# Nanobody mutations against a bacterial pyridoxamine 5'-phosphate oxidase N-terminal domain-containing protein

Target sequence: MATLEMILNEAHTAVLATVDEKGRPHLRWMTPALIGGREGAVFAVTSPGFDKTRQLEKHPEVEWLFQTPLLDTVVMARGKINVLDNPSILAEVLESLGPYMHSFWRLQGEARDLVVLETIIEEAVCYWPLKGRKEVVSGW

Starting nanobody, numbered sequentially along the chain: EVQLVESGGGLVQAGGSLGLSCSASGLSVRDNSTGWYRQAPGKQREFVARIFPLDFKVYADTVKGRFTISRDNAKNTVYLQMNSLKPEDTAVYYCSSFVWGRGRYWGQGTLVTVSS

The two are predicted to dock like this:
Amino acid sequence: MATLEMILNEAHTAVLATVDEKGRPHLRWMTPALIGGREGAVFAVTSPGFDKTRQLEKHPEVEWLFQTPLLDTVVMARGKINVLDNPSILAEVLESLGPYMHSFWRLQGEARDLVVLETIIEEAVCYWPLKGRKEVVSGW
Amino acid sequence: EVQLVESGGGLVQAGGSLGLSCSASGLSVRDNSTGWYRQAPGKQREFVARIFPLDFKVYADTVKGRFTISRDNAKNTVYLQMNSLKPEDTAVYYCSSFVWGRGRYWGQGTLVTVSS
């Protein structure tokens, strides 16, 4: 989706919402990526053994919030998330992060067993808040 | 102009070792990811290993523990040390670099044959 690509080129971060085992929501900042040839999905990298991996096995329904820094374009995308242990896909995600991979890696430090989070987008809402405009997108 | 030149391929007996080199020009292996893919006859090309800036490395499960990727920034060269080789490792090995904003580049490949 071209709107997401535009936002990520400008902002490079987004918020991921997940639900834990007790049905409570959790938010965190992530550095997501889009991969050519894998349309309809949003990718991110995280370390295994964090509580979010366990939460996702039980409750894969998630929502992403993407925004430009000045909030002139906002996308909310919901879907189902998969945790992938696939080195080839991991390499592709890291390539797609480009120069921002170095910042991510420094924050993760010694994480050697990274996993890929793949969100299959089911529905997205695009907002242009300063223009009062909204578009719902489904069916990738 | 980007060029990647592989060397080090050859014939080796099962259980043996072989070292591959990928010499790059027109890009920096310090600043870009460089790795190895392989293609056996009649099969699709598959990921082997890749080294990223700051020495982060990713290996395919089939080679983890047997293959080691490394880099010499002064020589602008990436290496693949292949130990405990199996007949299933027989393939043409391709060096590949990805340069953010420019795309992916490939070498011509070097043949590795592992005999039983």

All structures and binding outcomes here were computed, and none was checked by experiment.

## Valine in place of Phe98

Phe98, in the binder's CDR3, lay against the target's Glu95. Substituting valine was expected to leave affinity essentially unchanged, so the starting design remained the template, the basis for further mutations. Valine reached the same glutamate, suggesting that this contact did not require a ring.

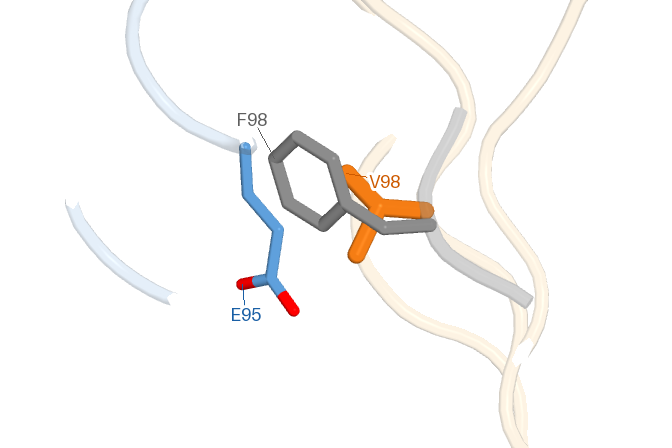
Valine in place of Phe98 beside Glu95, with the old side chain gray, the new one orange and target residues blue. The close-ups each come from a single predicted structure, whose polar contacts are dashed; the text counts only contacts that most of the models share.

## Leucine in place of Ser33, phenylalanine in place of Tyr59

Ser33 in CDR1 grazed the target's Glu95, and Tyr59 in CDR2 grazed its Pro87. Together, the mutations were expected to reduce affinity sharply, and both were dropped. No reliable binding pose emerged. Leucine may have crowded the glutamate, but the paired changes left the cause open.

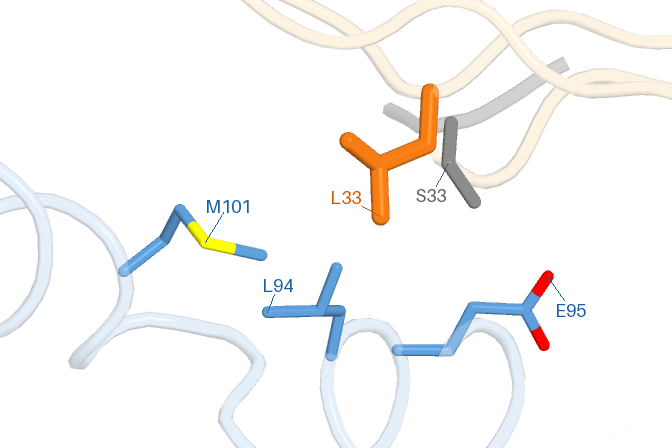
Leucine in place of Ser33, near target Leu94, Glu95 and Met101.

## Asparagine in place of Phe52, tyrosine in place of Phe98

Phe52 in CDR2 covered the target's helical residues Ala91, Leu94, Glu95 and Met101, while Phe98 touched Glu95. This pair was expected to reduce affinity greatly and was discarded. The nanobody could not be placed with confidence. Small, polar asparagine probably suited the largely hydrophobic patch poorly, although this round did not isolate it.

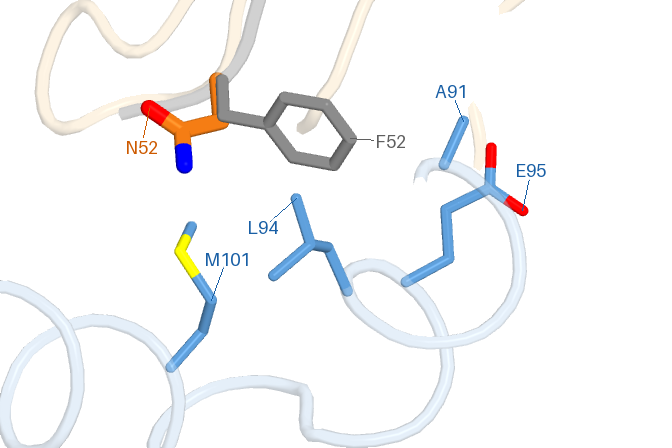
Asparagine in place of Phe52, overlaid on the template's pose with target Ala91, Leu94, Glu95 and Met101.

## Tyrosine in place of Trp100

The binder's Trp100, in CDR3, hydrogen-bonded to the backbone of target Ser96 and rested on Gly98 and Pro99. Tyrosine was expected to enhance affinity, and this variant became the template. The hydrogen bond disappeared, but the new ring lay along Ser96, Leu97, Gly98, Pro99 and the target's own Tyr100. Broader packing apparently outweighed the lost bond.

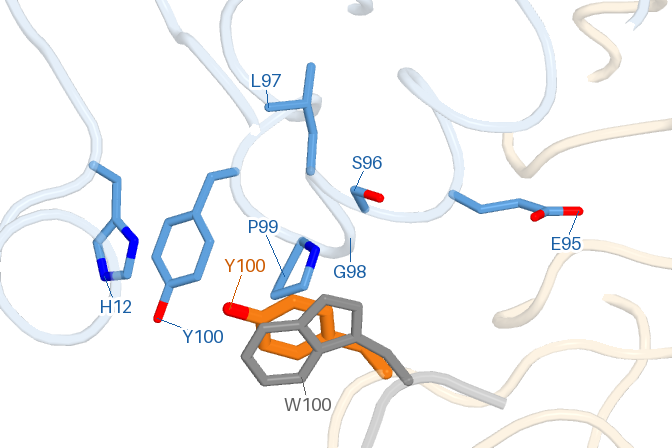
Tyrosine in place of Trp100, alongside the target stretch from Glu95 to Tyr100.

## Valine in place of Phe52

In the new template, Phe52 contacted the target's Ala91, Leu94 and Glu95. Valine was expected to reduce affinity severely and was not kept. The model gave no dependable pose. Hydrophobicity alone seemed insufficient here, perhaps because a short, branched side chain could not span the patch.

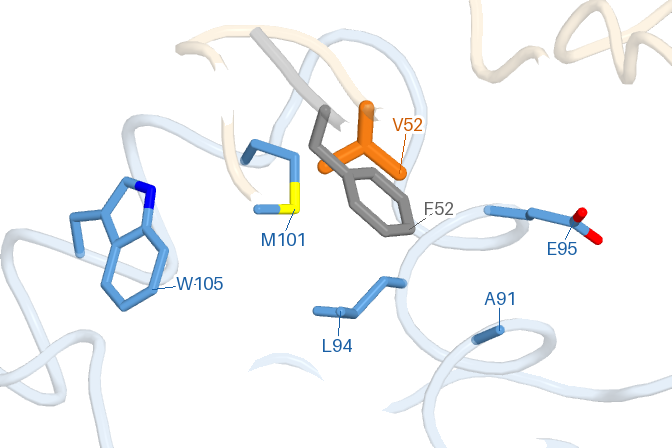
Valine in place of Phe52, facing target Ala91, Leu94 and Glu95.

## Glutamine in place of Arg104

Arg104 in CDR3 formed a salt bridge with the target's Glu95. With glutamine there, affinity was expected to fall steeply, so arginine stayed. The variant had no convincing docked position. Glutamine is shorter and uncharged, and losing the charge pairing was the likely cause.

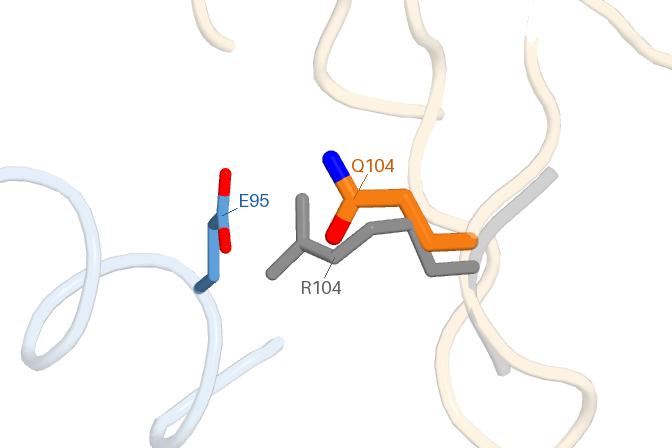
Glutamine in place of Arg104, near target Glu95.

## Leucine in place of Phe56, glycine in place of Arg102

Phe56 in CDR2 sat against the target's Leu94, Ala111 and Leu114, whereas Arg102 in CDR3 had no consistent partner. The combination was expected to enhance affinity, and both mutations entered the template. Leu56 met the hydrophobic Leu94, Trp105 and Leu114, while Gly102 made no lasting contact. Altered packing or a more flexible CDR3 might have helped, but neither mutation could be credited alone.

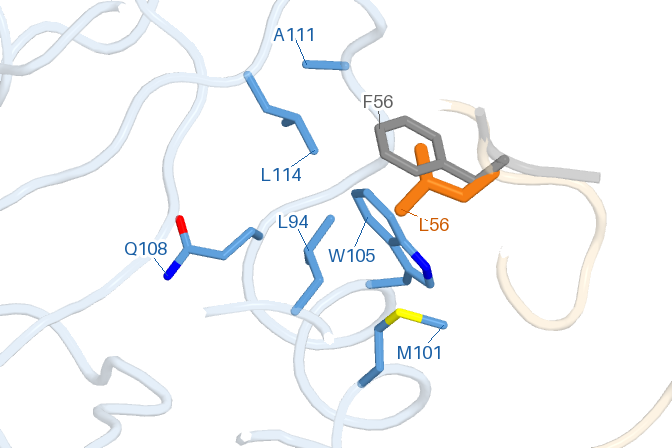
Leucine in place of Phe56, among target Leu94, Trp105, Ala111 and Leu114.

## Methionine in place of Phe52, histidine in place of Leu54

Phe52 spanned the target's Ala91, Leu94, Glu95 and Met101, and its CDR2 neighbour Leu54 leaned on target His102. These mutations were expected to reduce affinity, leaving the template as it was. Methionine retained only Ala91 and Leu94, histidine merely brushed His102, and the binder's Leu56 lost Leu114. A new hydrogen bond and packing between binder Ser33 and Glu95 apparently did not compensate for the thinner CDR2 contact.

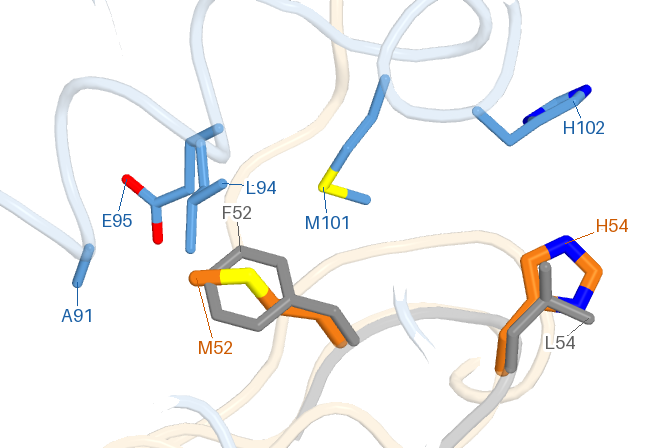
Methionine in place of Phe52 and histidine in place of Leu54, with target Ala91, Leu94, Glu95, Met101 and His102.

## Tyrosine in place of Phe52, isoleucine in place of Leu56

Both original residues touched the target's Leu94, with Phe52 also reaching Ala91, Glu95 and Met101, and Leu56 reaching Trp105 and Leu114. A large reduction in affinity was expected, and the pair was set aside. No trustworthy pose was found. Either the added hydroxyl or the shifted branch point could have disturbed the fit.

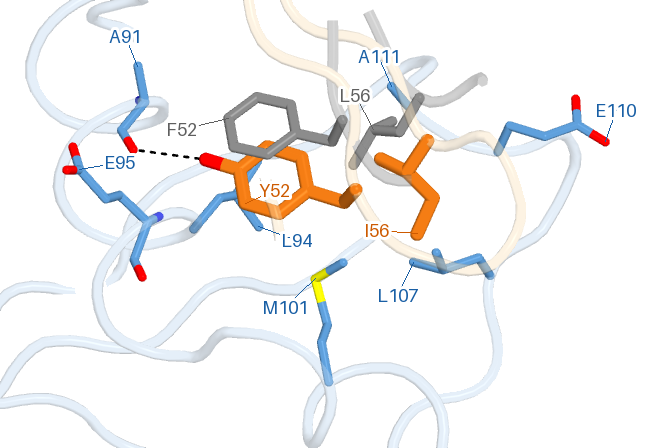
Tyrosine in place of Phe52 and isoleucine in place of Leu56, near target Ala91, Leu94, Met101 and Ala111.

## Tyrosine in place of Phe98

Phe98 still rested on the target's Glu95. Tyrosine alone was expected to make little difference to affinity and was not adopted. It preserved that contact, although the binder's Leu54 lost target His102. This tolerance pointed to asparagine at 52 as the problem in the earlier pairing, though the template had since changed.

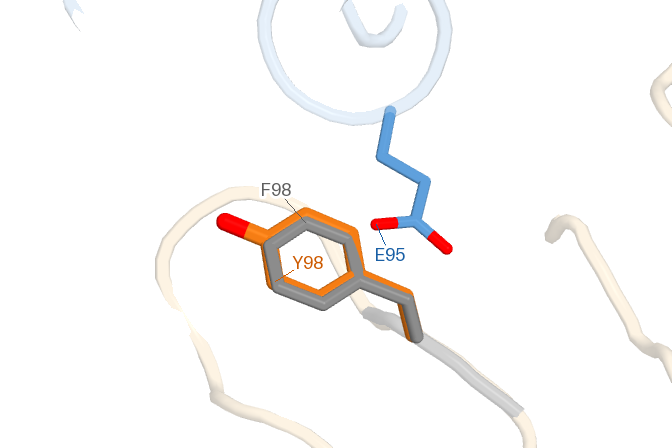
Tyrosine in place of Phe98, next to target Glu95.

## Leucine in place of Tyr100

The binder's Tyr100 lay across target Leu97, Gly98, Pro99 and Tyr100. Leucine was expected to reduce affinity, so tyrosine was retained. The new side chain only skimmed the target from Glu95 to Pro99, suggesting that a flat aromatic ring followed this surface better than a branched chain.

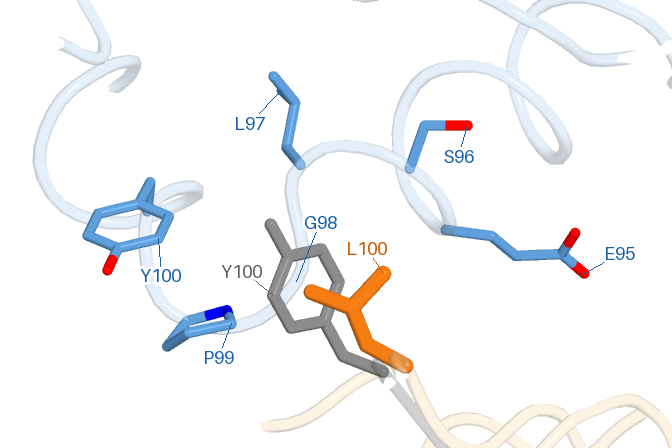
Leucine in place of binder Tyr100, over the target stretch from Glu95 to Tyr100.

## Tyrosine in place of Phe52

This round changed only Phe52, the ring over target Ala91, Leu94, Glu95 and Met101. Affinity was expected to drop heavily, and phenylalanine remained. Again the pose was uncertain, so tyrosine needed no accompanying isoleucine to do harm. Its hydroxyl may have lacked room or a hydrogen-bonding partner.

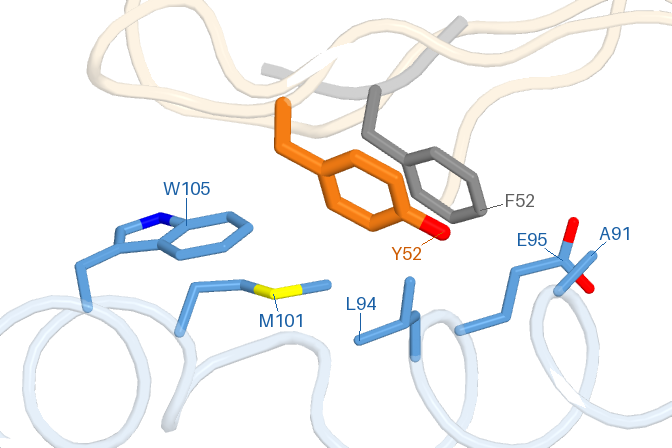
Tyrosine in place of Phe52, with target Ala91, Leu94, Glu95 and Met101.

## Tyrosine in place of Leu54

The binder's Leu54 contacted only His102 on the target. Expected affinity held about steady with tyrosine, and the template kept leucine. Tyrosine settled against the same histidine, so its extra bulk seemed to be accommodated without adding anything.

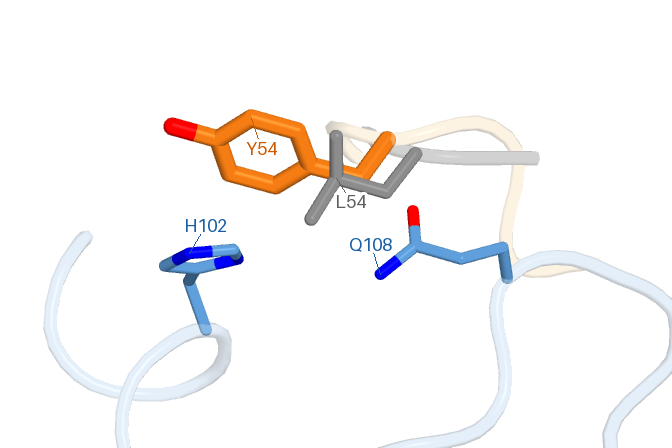
Tyrosine in place of Leu54, near target His102 and Gln108.

## Tryptophan in place of Tyr59, valine in place of Tyr100

The binder's Tyr59 scarcely reached target Pro87, while its Tyr100 covered the target from Leu97 to Tyr100. The two mutations were expected to reduce affinity substantially, and neither was carried forward. Tryptophan remained marginal at Pro87, and valine held only Pro99. That shrunken contact echoed the leucine result, though tryptophan may also have contributed.

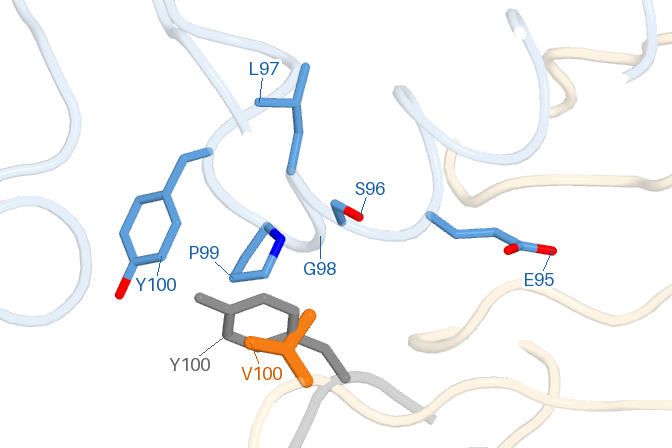
Valine in place of binder Tyr100, beside target Pro99 and its neighbours.

## Leucine in place of Phe98

Phe98 had the target's Glu95 as its sole partner. Leucine was expected to reduce affinity markedly and was rejected. Yet it still touched Glu95, and the binder's Pro53 gained contact with target His102. The contacts did not explain why leucine fared so differently from valine and tyrosine.

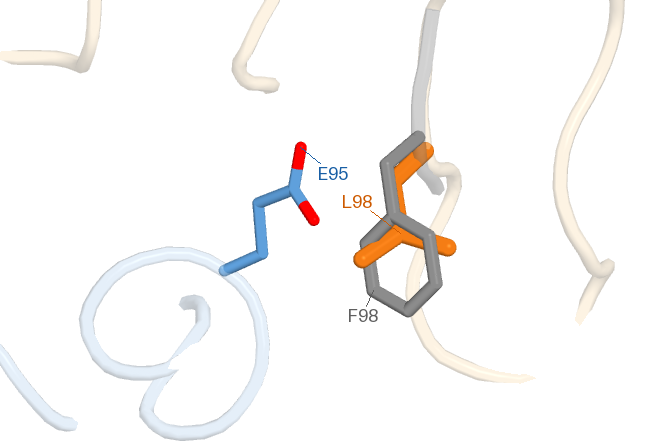
Leucine in place of Phe98, next to target Glu95.

## Threonine in place of Arg50

Arg50 in CDR2 packed against the target's Glu95 and formed a salt bridge with it. Threonine was expected to enhance affinity and joined the template. It hardly reached Glu95, while the binder's Leu56 exchanged target Leu114 for Leu107. With Arg104 already pairing with the glutamate, a second bulky cation may have been redundant, and its removal may have let CDR2 settle differently.

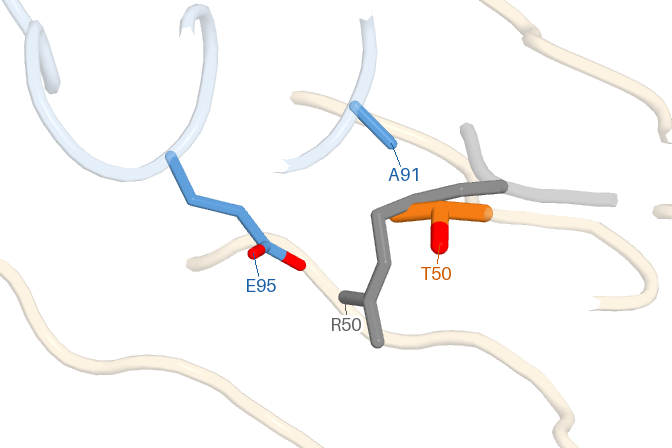
Threonine in place of Arg50, near target Ala91 and Glu95.

## Phenylalanine in place of Leu56

The binder's Leu56 now touched target Leu94, Leu107 and Ala111. Restoring phenylalanine was expected to have no appreciable effect on affinity, so leucine stayed. The ring contacted Leu94, Trp105, Ala111 and Leu114, and the patch seemed to accept either residue. This hinted that glycine at 102 had contributed to the earlier paired gain, although it was never tested alone.

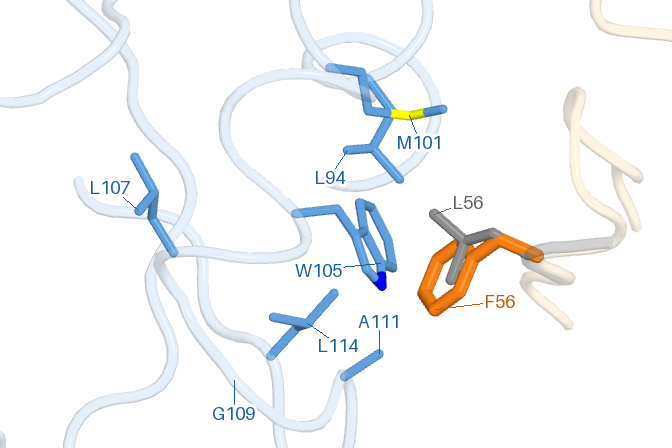
Phenylalanine in place of Leu56, among target Leu94, Trp105, Leu107, Ala111 and Leu114.

## The final design

The best design carried threonine in place of Arg50, leucine in place of Phe56, tyrosine in place of Trp100 and glycine in place of Arg102. It was expected to have greatly enhanced affinity over the starting nanobody, although its predicted interface was only moderately confident.

Final sequence: EVQLVESGGGLVQAGGSLGLSCSASGLSVRDNSTGWYRQAPGKQREFVATIFPLDLKVYADTVKGRFTISRDNAKNTVYLQMNSLKPEDTAVYYCSSFVYGGGRYWGQGTLVTVSS

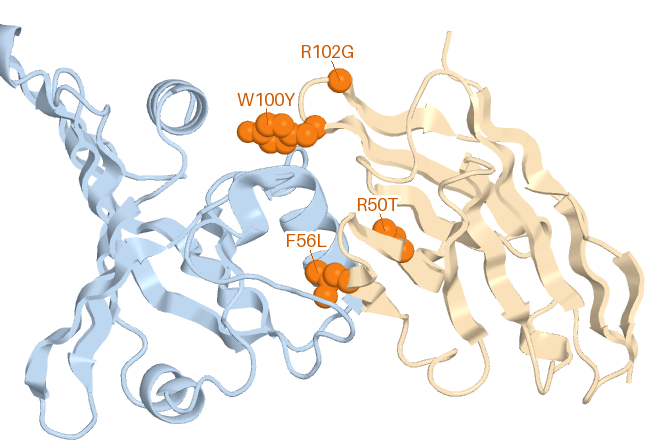
The whole final complex, with the target pale blue, the binder pale orange and side chains differing from the start as orange spheres.

## What this target wants from a binder

The predictions favored phenylalanine at binder position 52, over the target's Ala91, Leu94 and Glu95, and arginine at 104 to pair with Glu95. At 50, threonine was preferred to a second arginine. Binder position 100 called for an aromatic ring along target Ser96 to Tyr100, with tyrosine ahead of tryptophan.

Other binder positions allowed some choice: leucine or phenylalanine at 56 against the hydrophobic patch by target Leu94, leucine or tyrosine at 54 against target His102, and phenylalanine, tyrosine or valine at 98. The binder's Phe47, Val58 and Asp61 completed the interface around target Pro87 but were never varied.

The predictions argued against smaller or more polar residues at binder position 52, even tyrosine, and against losing the charge at 104, aliphatic side chains at 100 and leucine at 98.